# Editing a nanobody against a Morchella autophagy-related protein

The target is an autophagy-related protein from the fungus Morchella, possibly a single domain of it.

Target sequence: MFKDDFNFAIRQEKYMAIMKKYPKCVPIVCESGSRGLHHMCRREFSVERTQTLAGVMWRIRRDAKVSETEALFVMVDGVVQPSSIEMGIIYDWAKDEDGWLYITYVKENTFGEEVKEVKEA

Starting nanobody: QVQLQESGGGLVQAGSSLRLACAATGSDFDDYRLGWYRQAPGKQRGMVAIIYSSSITKYADSVKGRFTISRDNAKNTVYLQMNSLKPEDTATYYCHAMKIIEEDGWWLLEDYWGQGTQVTVSS

The predicted pose of the binder on its target:
């Protein structure tokens, strides 16, 4: 986890470096929240504010090798976010004190929805 | 696969000078932001000096005027010249390299750390 690997001062310095170069973008830390999911090669990145979550999810599928038949969800502070939302909107209310937006992707075996409900039972 | 190796640490008397070097293997460092960080026992790792690919530099206030960061891109090496050393400069010194890569409309952060070299300044 990014917060385990780097202290607050270093996380903030990395945020400042990416924001100095791309000051109108959204700095994101994207991490797996599911056991057995492939990790993205690069979890620290920045995107334009108008980038939809759908576009981020498409890239997560490609990079984390999540098949098109598998469900993928993105959570912010444990709350699943709609795919049509722009990342800039999420950033405005959920950015961390260190400057980063933390998002978590989870892979559910949810073809048919019943699998997810079984996990919670 | 970038590897960073620091050298040049040691035990010196207060007022002495040391020069640290950090050599990189596995990648060309011309476009990296390079830096030196230090960590004393019981403290968090903190910035000492940064040198950008443009050769613009930045220093922690506690080392301004005493320390000089420089780079030799032909040798893939970054240096820290430390003058007028004080006991409070005692720490493990770490080399850091970072760049931002554009890929498919995203800006990806990539960074690497060395294993550190010990600097001990006796009074």
């Amino acid at each position: 986890m990014f917060k385990d690997d780097f202290n607050f001062a270093i996380r903030q310095e990395k945020y400042m470096a990416i924001m100095k170069k791309y000051p109108k973008c959204v700095p994101i830390v994207c991490e797996s929240g599911s056991r057995g999911l492939h990790h993205m090669c690069r979890r620290e990145f920045s995107v334009e504010r108008t980038q939809t979550l759908a576009g981020v999810m498409w890239r997560i599928r490609r990079d984390a090798k999540v098949s098109e038949t598998e469900a993928l969800f993105v959570m912010v502070d444990g709350v699943v976010q709609p795919s049509s939302i722009e990342m800039g909107i999420i950033y405005d209310w959920a950015k961390d004190e260190d400057g980063w937006l933390y998002i978590t992707y989870v892979k559910e075996n949810t073809f048919g929805e019943e699998v997810k409900e079984v996990k919670e039972a | 696969q970038v590897q960073l190796q620091e050298s040049g640490g040691g035990l010196v008397q207060a007022g002495s000078s040391l020069r640290l070097a950090c050599a990189a293997t596995g990648s060309d460092f011309d476009d990296y932001r390079l830096g030196w960080y230090r960590q004393a026992p019981g403290k968090q790792r903190g910035m000492v000096a940064i040198i950008y690919s443009s050769s613009i530099t930045k220093y922690a206030d506690s080392v301004k005027g005493r320390f000089t960061i420089s780079r030799d891109n032909a040798k893939n090496t970054v240096y820290l010249q430390m003058n007028s050393l004080k006991p409070e400069d005692t720490a493990t010194y770490y080399c850091h390299a970072m760049k931002i890569i554009e890929e498919d409309g995203w800006w990806l952060l990539e960074d690497y750390w060395g294993q550190g070299t010990q600097v001990t300044v006796s009074s």

The target's site spans a helical face bearing Glu13, Lys14 and Ile18, a strand from Glu44 to Val47, and a second helix carrying Arg59. The nanobody meets it mainly through its CDR3 loop. Numbering is sequential along each chain rather than by an antibody scheme, and every edit is to the binder. All structures and binding effects here are computed, not measured.

## Round 1

The edit p.Ile100Leu is expected to hurt badly. In the starting design, CDR3's Ile100 rests against target Ile18, Lys21 and Tyr22. Leucine is equally hydrophobic but branches differently and may fit poorly, although the variant yields no reliable complex in which to check. The starting design remains the current lead.

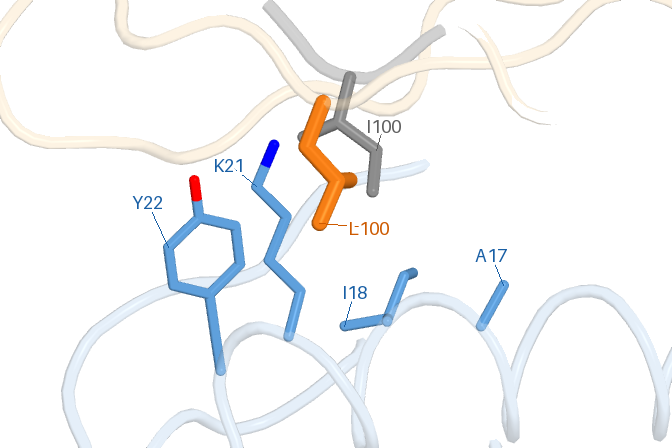
The p.Ile100Leu edit near target Ile18, Lys21 and Tyr22, with the old side chain gray, the new one orange and target residues blue. Only one of the repeated predictions is pictured each time, with dashes for its possible hydrogen bonds; a bond that most other predictions lack is treated as absent in the text.

## Round 2

With p.Leu108Phe, the design is far superior by the score and becomes the current lead. This CDR3 position keeps its contacts with target Arg42 and Phe45 and now reaches Arg59. A broad aromatic ring plausibly suits a surface made of another ring and two arginines. Salt bridges also appear from binder Arg33 to target Glu13 and from binder Glu103 to target Arg42.

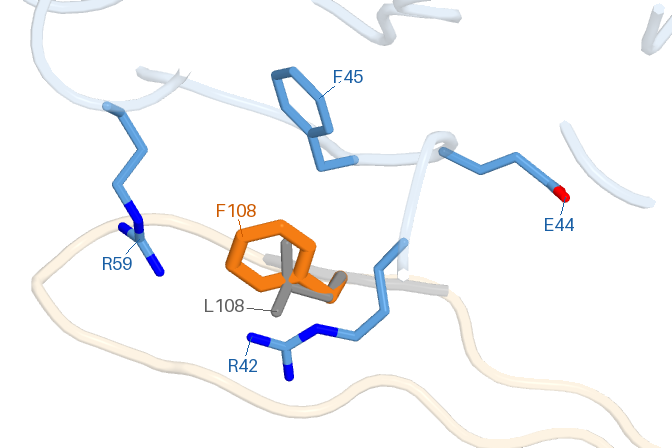
The p.Leu108Phe edit beside target Arg42, Phe45 and Arg59.

## Round 3

Together, p.Ile50Leu, p.Trp106Phe and p.Phe108Arg are expected to hurt severely and are discarded. No dependable binding mode emerges. In the current lead, CDR2's Ile50 only grazes target Glu13, while CDR3's Trp106 lies against target Phe45, Val47, Val56 and Arg59 and hydrogen-bonds to Gln51. Placing binder Arg108 between two target arginines could cause repulsion, but that edit is not isolated.

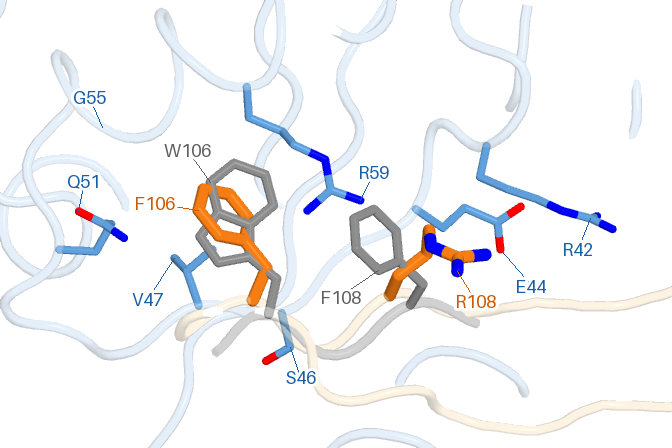
The p.Trp106Phe and p.Phe108Arg edits near target Arg42, Val47, Gln51 and Arg59.

## Round 4

The combination p.Ile50Arg, p.Ile100Thr and p.Glu110Lys is far inferior by the score and is dropped. The model cannot place it with confidence. Binder Thr100 offers less hydrophobic surface, and Lys110 puts a positive charge where CDR3's glutamate pairs with target Arg42. Either could contribute, as could the long, charged binder Arg50.

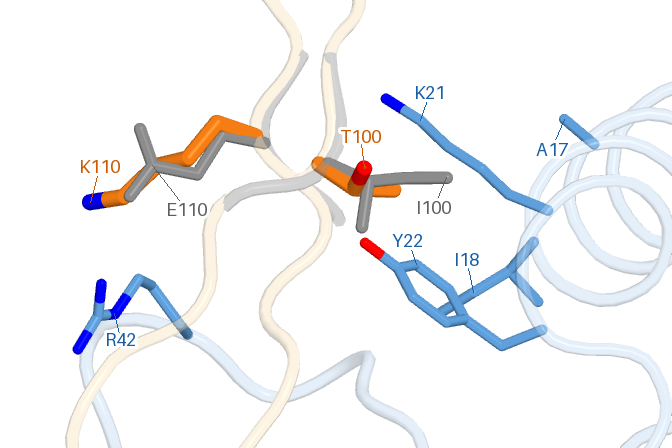
The p.Ile100Thr and p.Glu110Lys edits, overlaid on the earlier design's pose, near target Ile18, Tyr22 and Arg42.

## Round 5

Three CDR3 edits, p.Glu103Asp, p.Phe108Tyr and p.Leu109Met, are jointly expected to hurt, so the current lead stands. Binder Asp103 keeps the salt bridge to target Arg42 but trades the one to Arg59 for Arg62. Binder Tyr108 hydrogen-bonds to target Arg59 and Asp63, giving up packing against Arg59. Binder Met109 preserves leucine's contacts. The new hydrogen bonds may not repay the cost of displacing water, though the cause is unresolved.

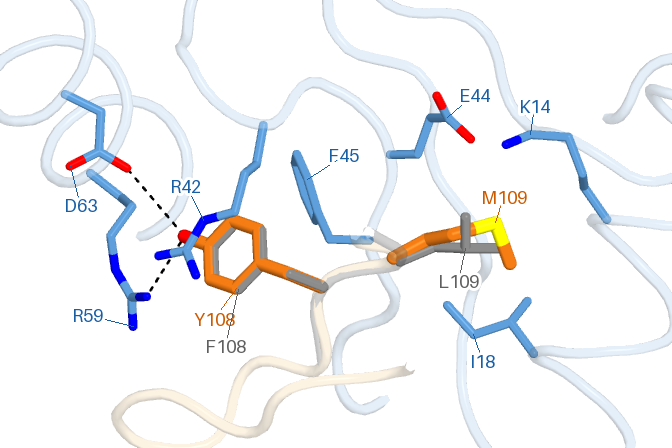
The p.Phe108Tyr and p.Leu109Met edits near target Lys14, Ile18, Phe45, Arg59 and Asp63.

## Round 6

A variant with p.Arg33Pro, p.Ile50Phe and p.Asp111Leu proves far inferior by the score and is set aside. CDR1's Pro33 touches target Ala17 but cannot replace arginine's salt bridge to Glu13. CDR3's Leu111 likewise forfeits the bridge to target Lys14, and binder Phe50 finds no lasting partner. Binder Leu109 also loses its backbone hydrogen bond to target Glu44. These combined losses probably loosen the interface.

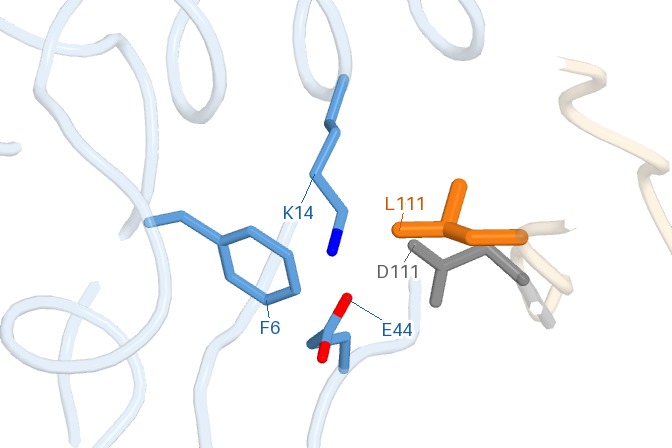
The p.Asp111Leu edit near target Phe6, Lys14 and Glu44.

## Round 7

On its own, p.Leu109Asp is expected to hurt, and leucine stays. Binder Leu109 nestles against target Lys14, Ile18 and Glu44, bonding to the backbone of Glu44. Aspartate gains a salt bridge to Lys14 but loses that backbone bond and brings its negative charge close to Glu44. The position seems to prefer an uncharged, hydrophobic side chain despite its charged neighbours.

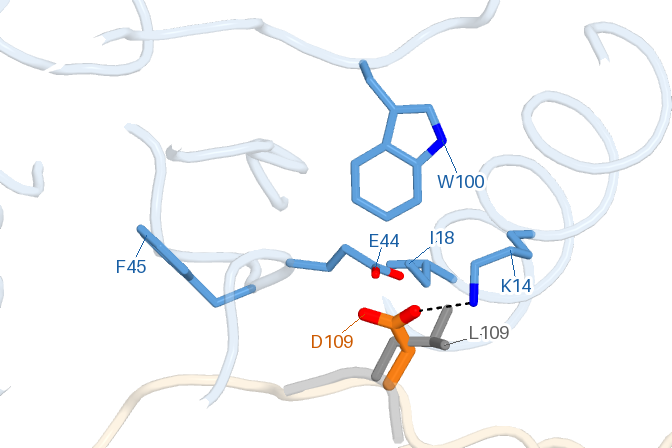
The p.Leu109Asp edit among target Lys14, Ile18 and Glu44.

## Round 8

The set p.Asp30Ser, p.Lys58Arg and p.Trp107His is expected to help, and all three enter the current lead. CDR3's His107 gives up tryptophan's packing against target Cys25, Val47 and Glu48. It retains target Tyr22 and the backbone bond to Ser46, and adds another hydrogen bond to Ser46. A smaller polar ring may suit this strand edge, but the credit cannot be assigned. CDR1's position 30 makes no stable contact before or after, while CDR2's Arg58 approaches the like-charged target Lys20.

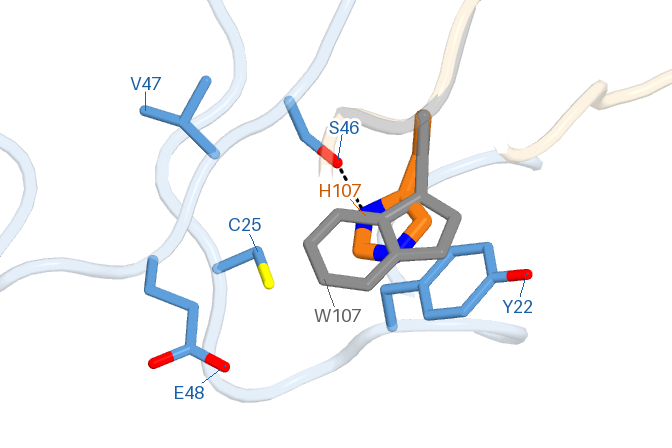
The p.Trp107His edit beside target Tyr22, Cys25 and Ser46.

## Round 9

Adding p.Met98Ile, p.Glu102Asp and p.Glu110Phe gives a design that is superior by the score and takes over as the current lead. Each of these CDR3 positions gains a partner. Binder Ile98 extends its packing from target Ala17 to Lys14, and binder Asp102 hydrogen-bonds to target Tyr22. Binder Phe110 lies against target Arg42, which the glutamate had ceased to engage consistently. Together, these gains may outweigh losses elsewhere, including binder Tyr37's hydrogen bond to target Glu13.

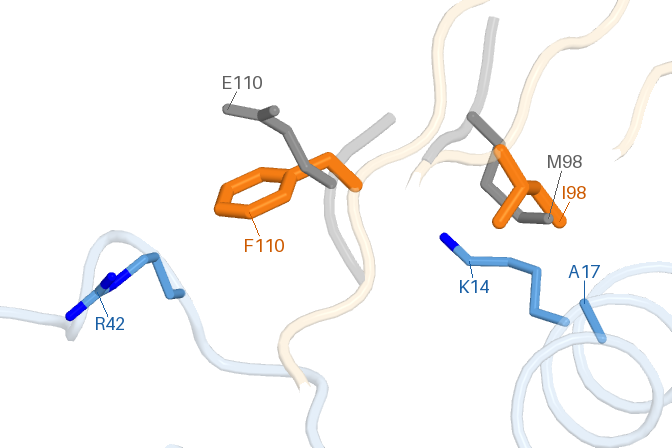
The p.Met98Ile and p.Glu110Phe edits near target Lys14, Ala17 and Arg42.

## Round 10

The edits p.Tyr52Thr, p.Ile100Ala and p.Phe110Trp leave the design inferior by the score and are not kept. CDR2's Thr52 no longer reaches target Lys20, and binder Ala100 holds only Tyr22, losing Ile18 and Lys21. Binder Trp110 still meets target Arg42, but binder Glu103's salt bridge to that arginine disappears. Shortening two side chains probably leaves the helical face less well covered.

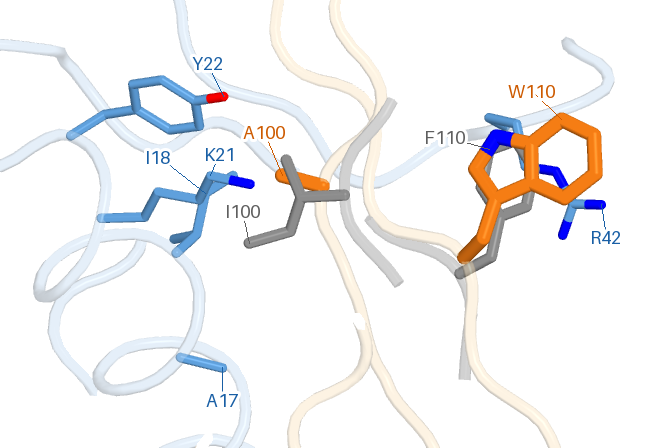
The p.Ile100Ala and p.Phe110Trp edits near target Ile18, Lys21, Tyr22 and Arg42.

## Round 11

Combining p.Ile98Met, p.His107Gly and p.Phe108Ile is expected to hurt greatly, leaving the current lead unchanged. Each edit sheds a target contact: Lys14 for binder Met98, Tyr22 for binder Gly107 and Arg59 for binder Ile108. The backbone bond to target Ser46 survives, which suggests that strand pairing needs side-chain packing to support it.

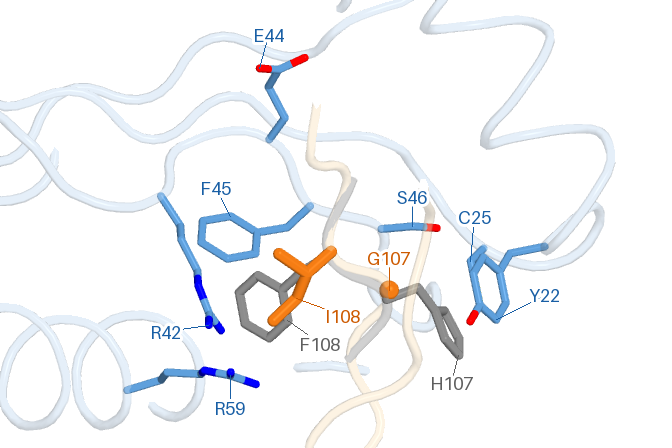
The p.His107Gly and p.Phe108Ile edits near target Tyr22, Phe45, Ser46 and Arg59.

## Round 12

The single edit p.Leu109Arg is far inferior by the score and is rejected. No credible docking arrangement remains. Arginine might seem a partner for target Glu44, but it would also crowd Lys14 and bring charge against Ile18. As with aspartate, charge appears poorly suited to the space leucine fills.

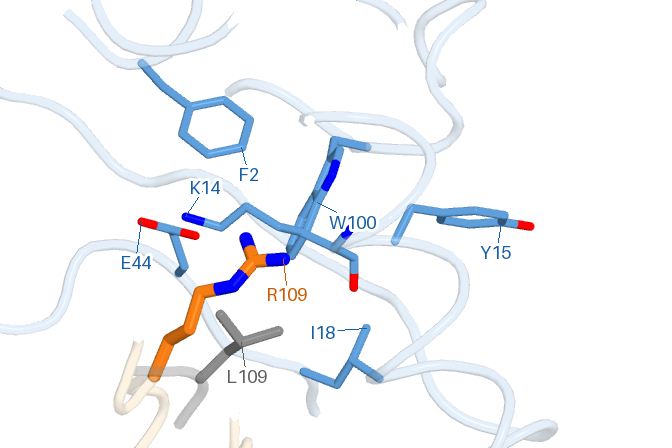
The p.Leu109Arg edit, overlaid on the earlier design's pose, near target Lys14, Ile18 and Glu44.

## Round 13

Applied together, p.Asp31Arg, p.Trp106Ala and p.His107Asn are expected to hurt heavily and go no further. The complex becomes too uncertain to interpret. CDR1's Asp31 has no persistent contact to lose, whereas the other edits remove rings that meet target Phe45, Val47, Val56, Arg59 and Tyr22. Losing that packing is a plausible, unisolated cause.

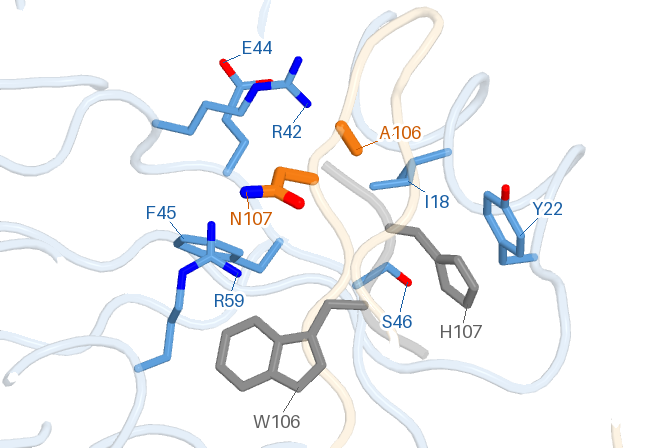
The p.His107Asn and p.Trp106Ala edits near target Tyr22, Phe45, Ser46 and Arg59.

## Round 14

With p.Arg33Asp, p.Asp102Glu and p.His107Pro, the design is much inferior by the score, and the current lead holds. Its position on the target is unresolved. Binder Asp33 could repel target Glu13, and the longer binder Glu102 might miss target Tyr22. Proline lacks a backbone amide hydrogen, so binder Pro107 may disrupt pairing with target Ser46.

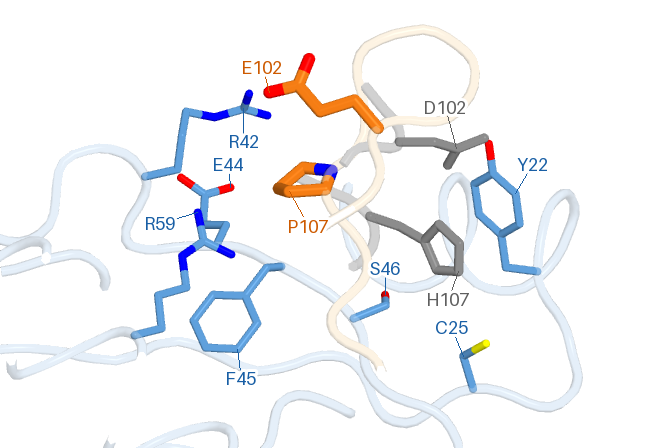
The p.His107Pro and p.Asp102Glu edits near target Tyr22, Cys25 and Ser46.

## Round 15

Alone, p.Trp106Phe is expected to make essentially no difference, so tryptophan is retained. Phenylalanine reaches the same target residues: Phe45, Val47, Val56 and Arg59. A single aromatic ring apparently suffices in this largely hydrophobic pocket. This hints that the other edits drove the loss in round 3, although the surrounding design differs.

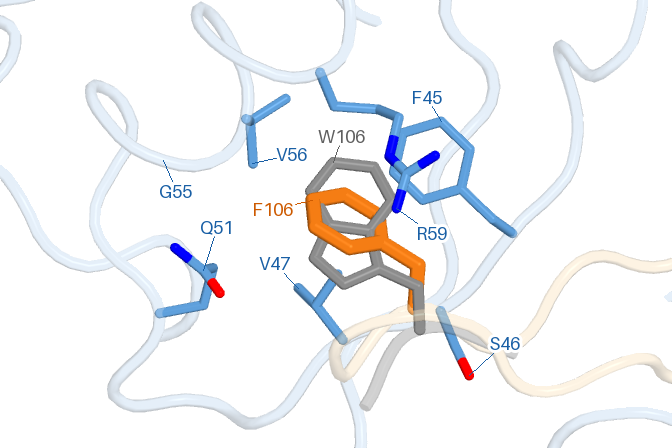
The p.Trp106Phe edit among target Phe45, Val47, Val56 and Arg59.

## Round 16

The trio p.Phe108His, p.Phe110Arg and p.Asp111Lys is expected to hurt markedly and is not adopted. No trustworthy complex is obtained. Binder His108 makes the ring beside target Phe45 more polar, while binder Arg110 and Lys111 would face target Arg42 and Lys14 with like charges. Repulsion is a reasonable inference, though the individual effects are unknown.

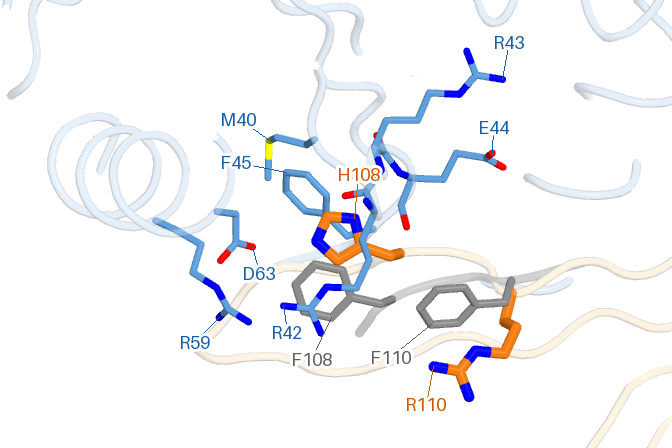
The p.Phe108His and p.Phe110Arg edits, overlaid on the earlier design's pose, near target Arg42, Phe45 and Arg59.

## What this target wants from a binder

The best design overall comes from round 9. It carries p.Asp30Ser, p.Lys58Arg, p.Met98Ile, p.Glu102Asp, p.Trp107His, p.Leu108Phe and p.Glu110Phe, has a confidently modelled interface, and is far superior to the start by the score.

Final nanobody: QVQLQESGGGLVQAGSSLRLACAATGSDFSDYRLGWYRQAPGKQRGMVAIIYSSSITRYADSVKGRFTISRDNAKNTVYLQMNSLKPEDTATYYCHAIKIIDEDGWHFLFDYWGQGTQVTVSS

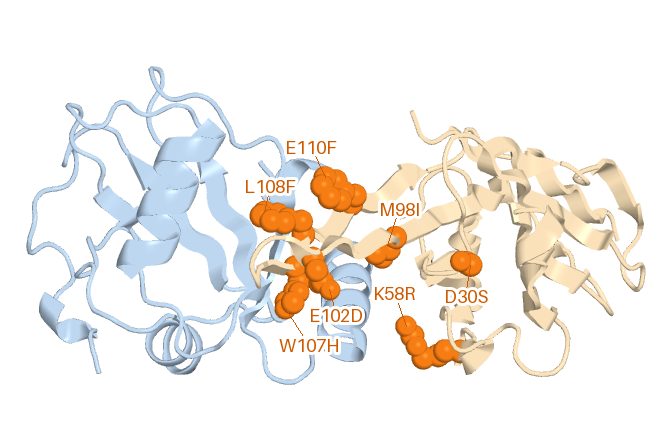
The whole final complex, with the target pale blue, the binder pale orange and side chains that differ from the start as orange spheres.

The predictions favor a hydrophobic CDR3 paired with the target strand through the backbones of binder residues 107 and 109. Single edits support isoleucine at binder position 100 against target Ile18 and Tyr22, tryptophan or phenylalanine at 106 in the pocket by target Val47, phenylalanine at 108 between target Arg42 and Arg59, and leucine at 109 beside target Ile18. Binder Ile98, Asp102, His107 and Phe110 are favored only as members of groups.

Around this core, the models favor complementary charges: binder Arg33 and Arg58 with target Glu13, binder Glu103 with target Arg42 and Arg59, and binder Asp111 with target Lys14. They argue against leucine at binder position 100 and either charge at 109. Less directly, they disfavor positive charge at 108, 110 or 111, stripping the rings from 106 to 108, and proline at 107.